Engineer: The target is a PROP1-like PPR domain-containing protein from Hologalegina, possibly a single domain of it: MRMLASGVSPNAYTYAVLIRVLVKDAKFLKDAKEYVLEMMDKGMRPNAETYTAVFKGLVREEKLDEAVQLLEQMKAKGFVPDEKAVGEVLADKRGSVFRNVMNILFGN

The starting binder is a nanobody: QVQLVESGGGSVQAGGSLRLSCAASGNVSSILIMGWFRQGPGKEREGVASIIVIFGKTYYTDSVKGRFTISQDNAKNTIYLQMNSLKPEDTAMYFCAGTAVDEDSGGGFTIVEYWGRGTQVTVSS

Here is the predicted structure of the unmutated complex.
Amino acid sequence: MRMLASGVSPNAYTYAVLIRVLVKDAKFLKDAKEYVLEMMDKGMRPNAETYTAVFKGLVREEKLDEAVQLLEQMKAKGFVPDEKAVGEVLADKRGSVFRNVMNILFGN
Amino acid sequence: QVQLVESGGGSVQAGGSLRLSCAASGNVSSILIMGWFRQGPGKEREGVASIIVIFGKTYYTDSVKGRFTISQDNAKNTIYLQMNSLKPEDTAMYFCAGTAVDEDSGGGFTIVEYWGRGTQVTVSS
């Protein structure tokens, strides 16, 4: 059995699994963000588990400007992330921190 | 389910070069990331270089950038670490590591890390 071979085009499942692994390490968060955008450029739609993992990672690392940038880039590519889904993965923040983060991301 | 076997370690003078190999076997299709870690005398284990195997994207710790190169040969299920311009501070046991996913029936997954037994690199001044 070969390693995931060079020359095999990744599908949406491959991106989803890889992105969710990458977000667990701060040094790979930029790459996880880029792969969400790359899969969309290839015509794939990230599922909620995939993109919320990236938003959660960015917020955990206090990179809110990058989270806003990602949201804007996804919208520019015709995909509006589900505010409820993002809110659910961020709900373990203290109430005022949670509300501030969601207002920054979604304008409420 | 994955076995990793390192080779290529040895002794070399400062300024010299070595090439490490890590052959993967077993359920290698589950591996997403492979890399090299090292542990020097009296130090904690640290990451050296890694590669996302499907994309070939590489990462390096700052102390080895420009001197070390990680690469892969997918036909042999092997990654390499070319180490050039070696310094005494590069002396360490070098470990191959792999990050794999084990899928569950609910669409989730478990991250599993596999490690080789290590190969010694000694750089004399």

Where do they meet?

Analyst: On a mostly helical surface. The target offers a hydrophobic patch including Y15, V17, L18, V21, L22, F28 and Y35, alongside charged R20, K24, D31 and E34. Loop residues M1 to L4 and P10 extend the site. The binder's CDR1 reaches the target's N-terminus and the area around V17, CDR2 covers L18 and Y35, and CDR3 lies along R20 and V21. Numbering is sequential along each chain, with no antibody scheme. All structures and changes in binding here are predictions, not measurements.

Engineer: Call the best design so far the template. What does the first substitution, V28T in CDR1, do?

Analyst: It is predicted to be tolerated, with no clear change. Valine rests against target M1, R2 and M3. Threonine, similar in shape but more polar, only grazes R2 and M3, and binder N77 loses its hydrogen bond to the M1 backbone. These contacts seem to count for little. The template keeps valine.

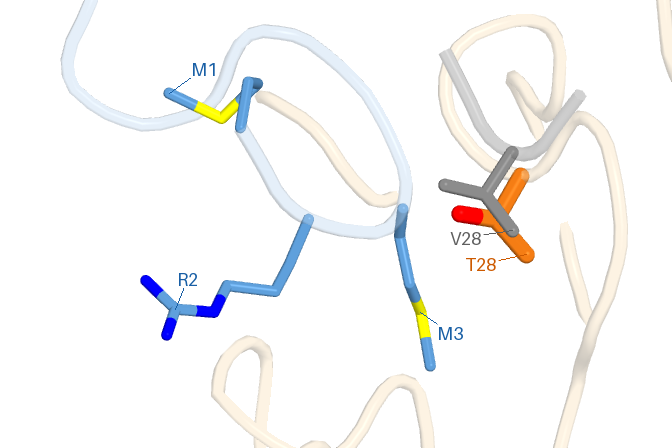
V28T beside target M1, R2 and M3, with the old side chain gray, the new one orange and target residues blue. Only one of the repeated predictions is pictured each time, with dashes for its possible hydrogen bonds; the text goes by what most predictions agree on, which may be fewer bonds.

Engineer: What about F109R in CDR3?

Analyst: It is predicted to weaken binding greatly and is dropped. Phenylalanine lies against target R20, whereas the variant cannot be placed reliably. Plausibly, it both removes a ring that suits arginine's flat surface and brings like charges together.

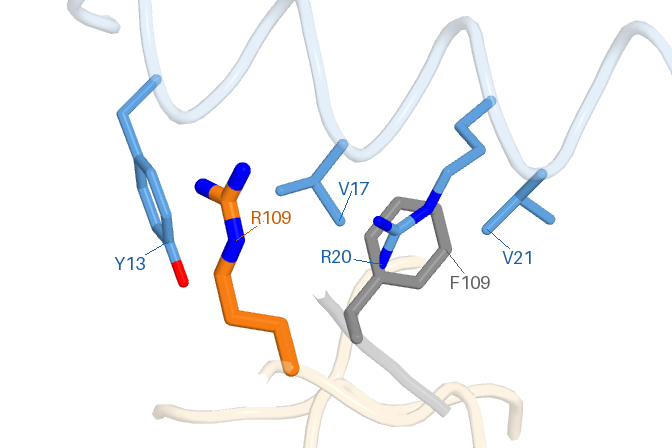
F109R with target Y13, V17, R20 and V21.

Engineer: And F55V in CDR2?

Analyst: That is computed to be strongly unfavorable, so F55 stays. Its ring nestles among target P10, Y15, L18 and Y35. The variant has no dependable pose, but valine is probably too short to span that hydrophobic, partly aromatic group.

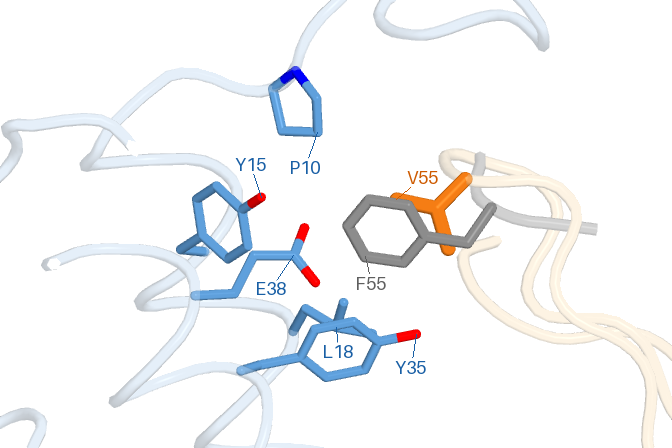
F55V with target P10, Y15, L18 and Y35.

Engineer: How does I52L in CDR2 fare together with F109E?

Analyst: The modelled interaction gets weaker, and neither is kept. Binder I52 touches target L18, L22 and Y35, and F109 meets target R20; the new contacts are uncertain. Leucine changes the branching and glutamate replaces a ring with a charge, but this trial cannot divide the blame.

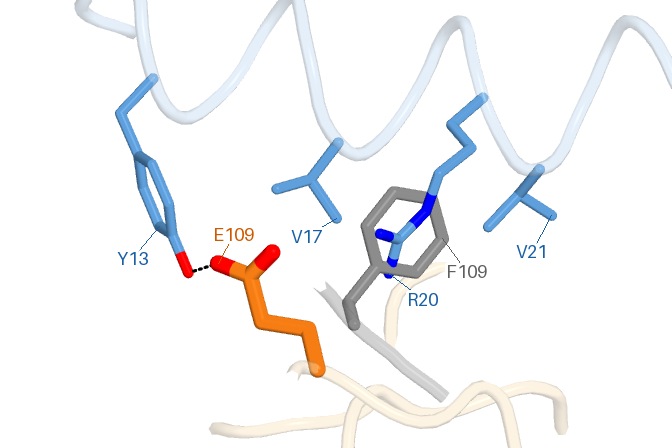
F109E with target Y13, V17, R20 and V21.

Engineer: What does I52V do alone?

Analyst: It is predicted to weaken binding, so isoleucine remains. Valine is one carbon smaller and may fill the space against target L18, L22 and Y35 less well, although there is no reliable pose to confirm that.

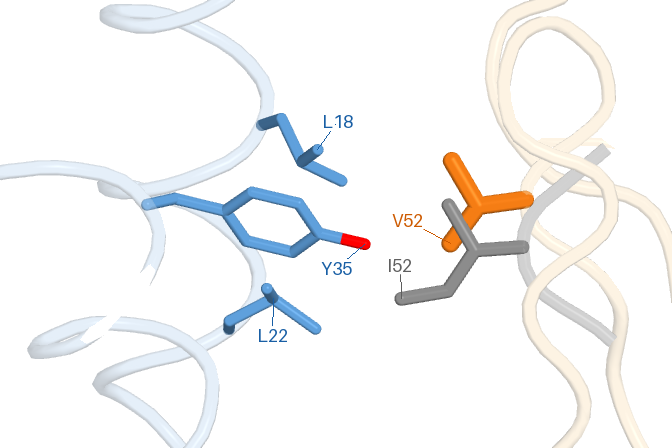
I52V with target L18, L22 and Y35.

Engineer: And N27V in CDR1?

Analyst: It is computed to be about neutral, leaving the template unchanged. Asparagine only brushes target M1, and valine makes no consistent contact, so there appears to be little to gain or lose.

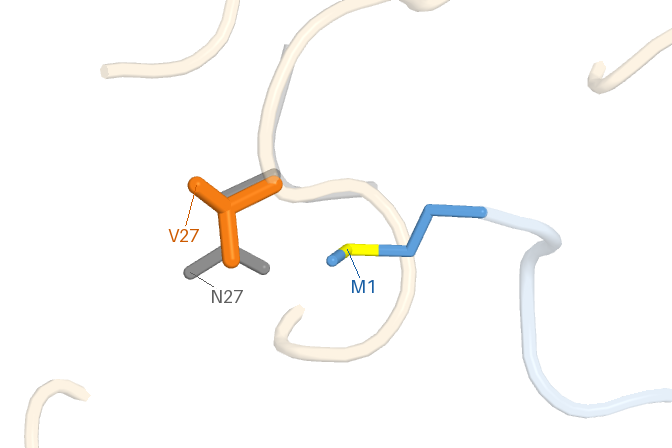
N27V with target M1.

Engineer: Next is Y59T in CDR2, paired with F109N.

Analyst: That variant is expected to be a weaker binder and is set aside. Binder Y59 lies against target F28 and D31 and hydrogen-bonds to D31, while F109 covers target R20. Both rings become small polar groups whose placement is unclear. Lost packing is a reasonable explanation, at either position or both.

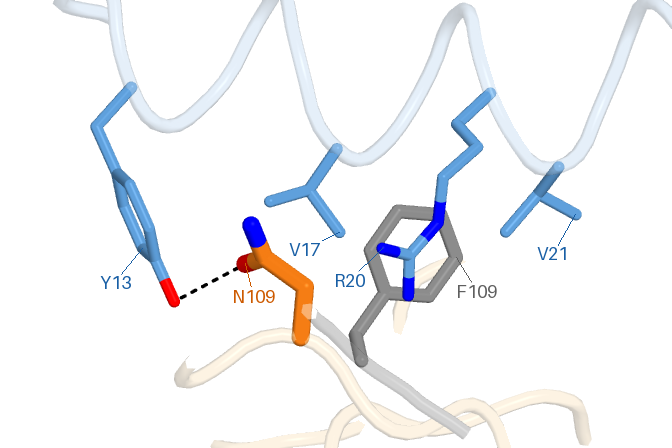
F109N with target Y13, V17, R20 and V21.

Engineer: What happens with F55Y?

Analyst: It is predicted to be damaging, though less so than valine, and is not adopted. Tyrosine retains the ring that meets target P10, Y15, L18 and Y35 but adds a hydroxyl. With no trustworthy pose, I can only infer that this group is crowded or costly to bury.

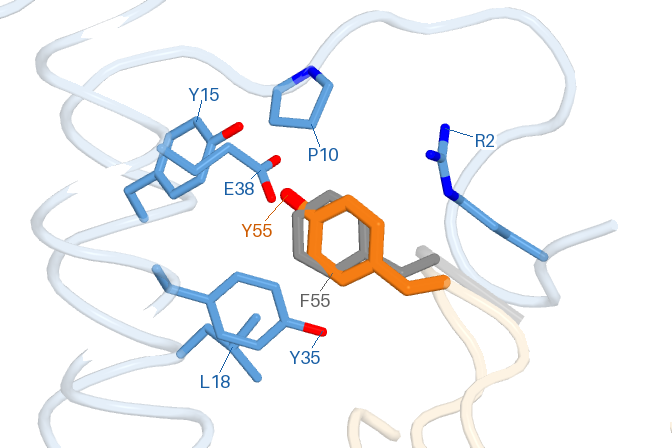
F55Y with target P10, Y15, L18, Y35 and E38.

Engineer: And F55H with K57T, both in CDR2?

Analyst: The modelled interaction gets much weaker, so the template stands. Histidine is smaller and more polar than the phenylalanine beside target Y15 and Y35. Threonine cannot reproduce lysine's salt bridges to target D31 and E34. Either loss could matter, and the variant's contacts are unresolved.

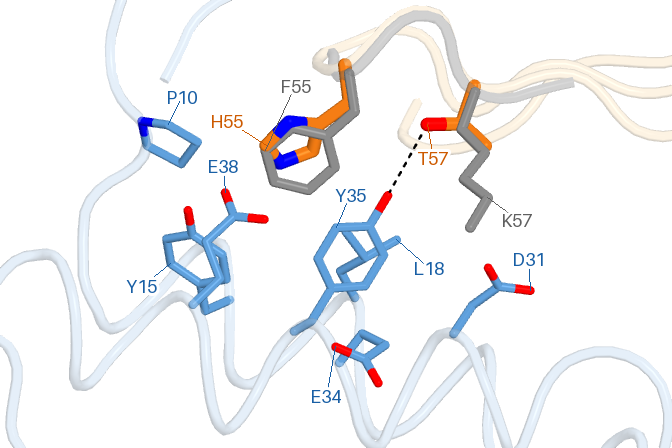
F55H and K57T with target P10, Y15, L18, D31, E34 and Y35.

Engineer: What about L32Y in CDR1?

Analyst: It is predicted to strengthen binding and enters the template. Leucine contacts target V17, L18 and V21. Tyrosine keeps V17 and L18 and exchanges V21 for L4. The larger side chain may help by bridging the helix and the N-terminal loop.

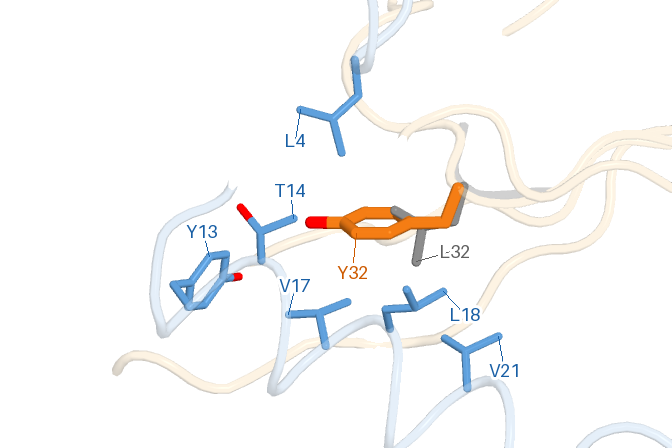
L32Y with target L4, V17, L18 and V21.

Engineer: From that template, how does Y32L with I52R fare?

Analyst: The pair is computed to be highly unfavorable and is discarded. It removes the tyrosine that reaches target L4 and puts a long, charged side chain where isoleucine meets target L18, L22 and Y35. Burying that charge is probably costly, but no convincing pose emerges and arginine's effect is not isolated.

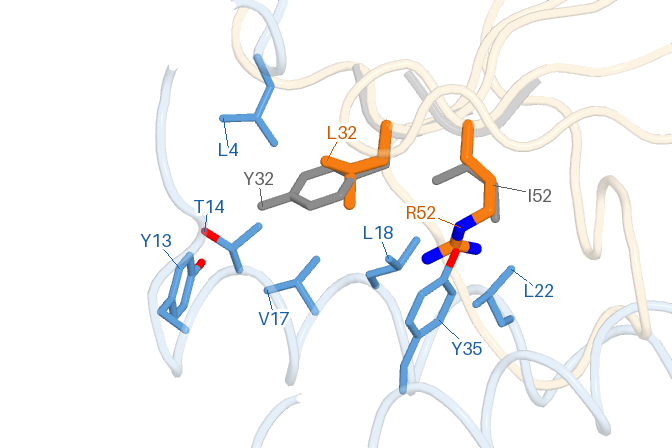
Y32L and I52R laid onto the earlier design's pose, with target L4, V17, L18, L22 and Y35.

Engineer: What does I33Q in CDR1 do?

Analyst: It is predicted to be severely damaging, so I33 stays. In the template it sits against target V21. Glutamine's position is uncertain, but its polar amide is likely a poor partner for that nonpolar surface.

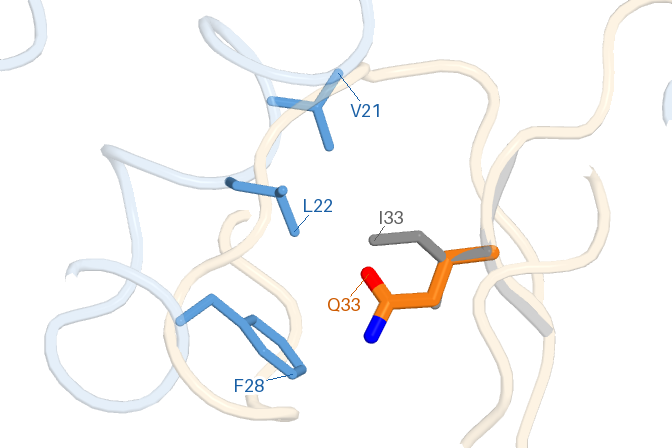
I33Q laid onto the earlier design's pose, with target V21, L22 and F28.

Engineer: And V101S in CDR3?

Analyst: The variant is expected to be a much weaker binder and is not kept. Valine presses against target V17, while the serine variant has no well-defined pose. A smaller, polar side chain presumably gives up important hydrophobic contact.

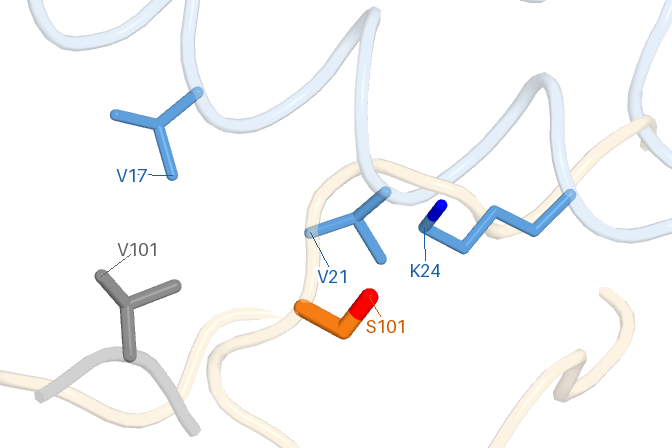
V101S laid onto the earlier design's pose, with target V17, V21 and K24.

Engineer: How does N27V behave now that the binder has Y32?

Analyst: It is again predicted to be tolerated without clear benefit, and asparagine stays. Both side chains merely skim target M1. Binder I33 gains contact with target F28, but that brings no evident advantage.

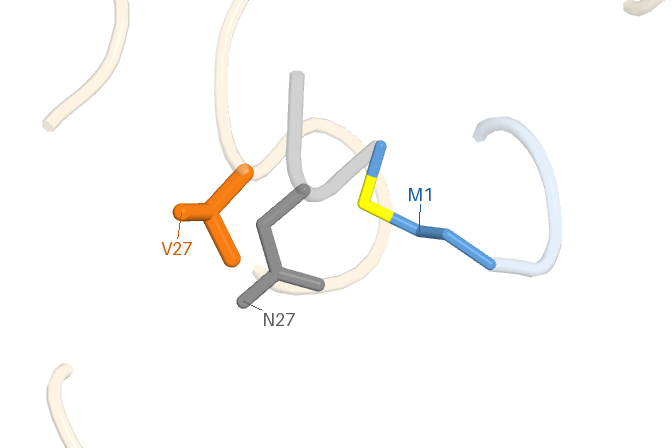
N27V beside target M1.

Engineer: What about Y32L combined with I54V in CDR2?

Analyst: Together they are predicted to weaken binding, and neither is carried forward. Tyrosine's packing against target L4, V17 and L18 dwindles to a glancing touch on V17. Binder position 54 keeps target L4 but loses P10. Both smaller residues cover less of the site, which may explain their joint result.

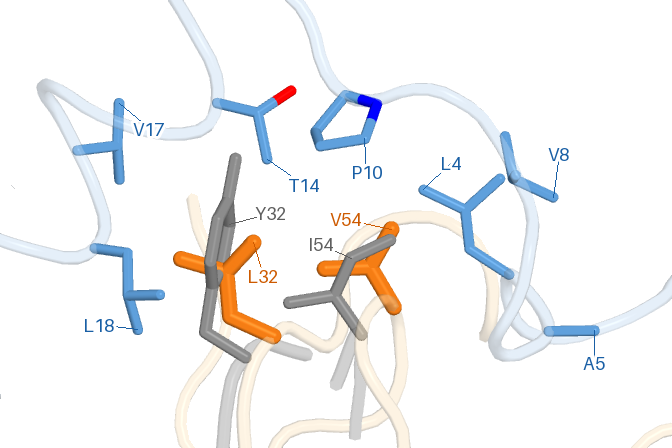
I54V and Y32L with target L4, P10, V17 and L18.

Engineer: And Y59F?

Analyst: The modelled interaction is essentially unchanged, so the template retains tyrosine. Phenylalanine still lies against target F28 and D31 but cannot hydrogen-bond to D31. That suggests tyrosine's hydroxyl is dispensable here.

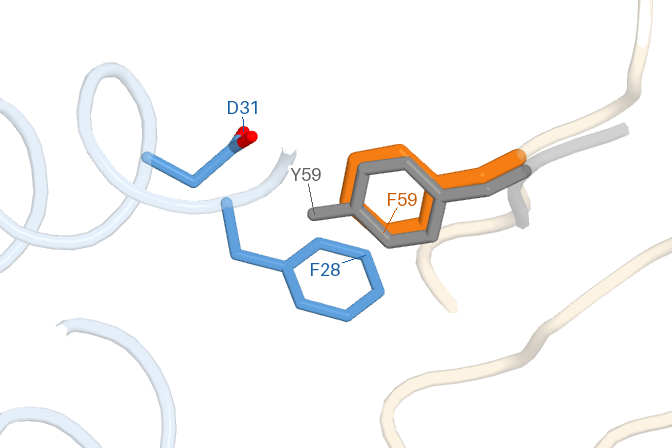
Y59F with target F28 and D31.

Engineer: What comes of I54L?

Analyst: It is computed to be favorable and joins the template. Leucine touches target L4 and P10, just as isoleucine does, while binder I33 gains contact with target L22 and F28. The different branching may let the binder settle more snugly, though the local contacts alone do not explain the gain.

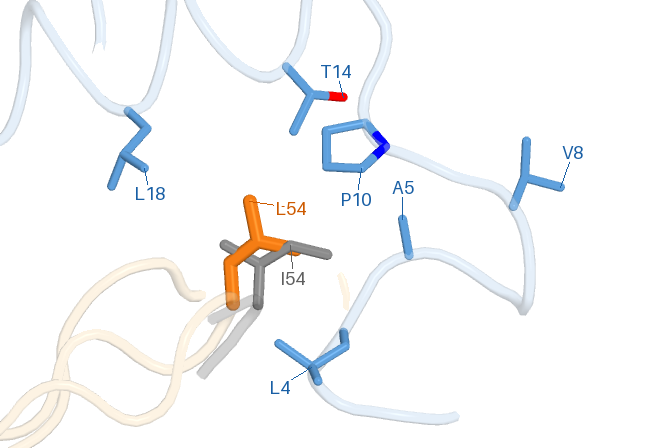
I54L with target L4, A5, V8 and P10.

Engineer: How about Y59H together with D102E in CDR3?

Analyst: The pair is predicted to be advantageous, and both enter the template. Going into this trial, Y59 contacts only target F28. Histidine keeps that contact and hydrogen-bonds to target D31. Neither aspartate nor glutamate at binder position 102 touches the target consistently. Histidine makes the visible difference at the interface, but neither substitution can be credited separately.

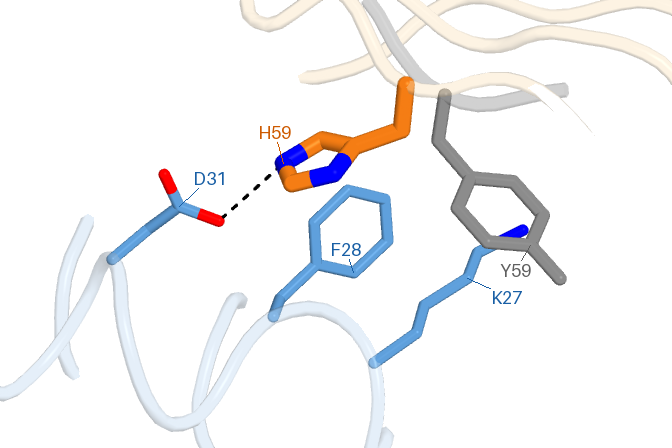
Y59H with target K27, F28 and D31.

Engineer: And Y32L alone on this template?

Analyst: The modelled interaction gets weaker, so tyrosine stays. Leucine keeps target V17 and L18 and trades L4 for V21, while binder I33 loses its contact with V21. Binder L54 gains a backbone-to-backbone hydrogen bond with target S6, apparently too little to compensate. This supports the idea that tyrosine's reach toward L4 is useful.

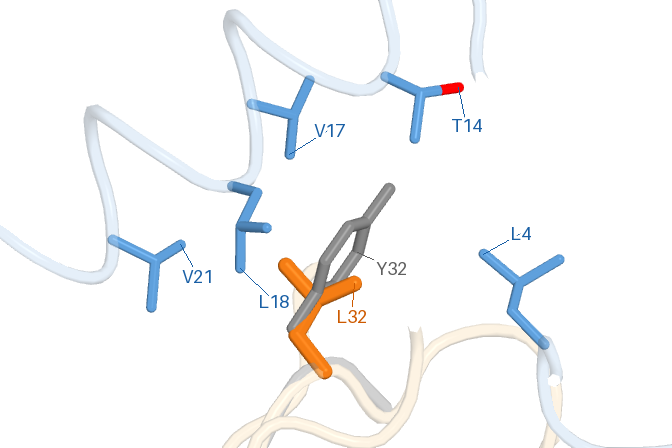
Y32L with target L4, V17, L18 and V21.

Engineer: Which design is best overall?

Analyst: The one carrying L32Y, I54L, Y59H and D102E. It is expected to be a much stronger binder than the starting nanobody, with moderate confidence in its predicted interface. Its sequence is: QVQLVESGGGSVQAGGSLRLSCAASGNVSSIYIMGWFRQGPGKEREGVASIIVLFGKTHYTDSVKGRFTISQDNAKNTIYLQMNSLKPEDTAMYFCAGTAVEEDSGGGFTIVEYWGRGTQVTVSS

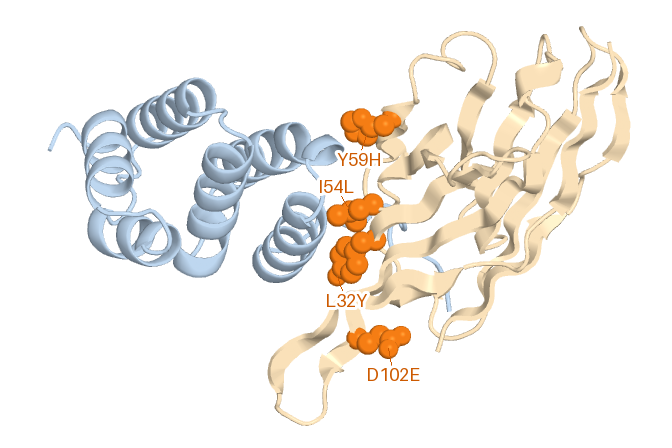
The final complex, with the target pale blue, the binder pale orange and side chains that differ from the start as orange spheres.

Engineer: So what does this target want from a binder?

Analyst: The predictions favor closely fitted hydrophobic side chains across its helices and neighboring loop. In the binder's CDR1, that means tyrosine at 32, reaching target L4, V17 and L18, and isoleucine at 33, against target V21, L22 and F28. In CDR2, they favor isoleucine at 52 near target L18 and L22, leucine at 54 on L4 and P10, and phenylalanine at 55 among P10, Y15, L18 and Y35. In CDR3, they favor valine at 101 on target V17 and phenylalanine at 109 against R20.

Beside the target's acidic D31 and E34, the best design keeps binder K57 for salt bridges, though its contribution is never isolated. A ring at binder position 59 suits target F28: tyrosine and phenylalanine fare alike, and histidine, which hydrogen-bonds to D31, is favored in combination with binder E102. The substitutions at binder positions 27 and 28 make little difference.

The predictions argue against shrinking binder residues 32, 52 or 55, adding polar groups at 33, 55 or 101, and placing a positive charge at 109 beside target R20.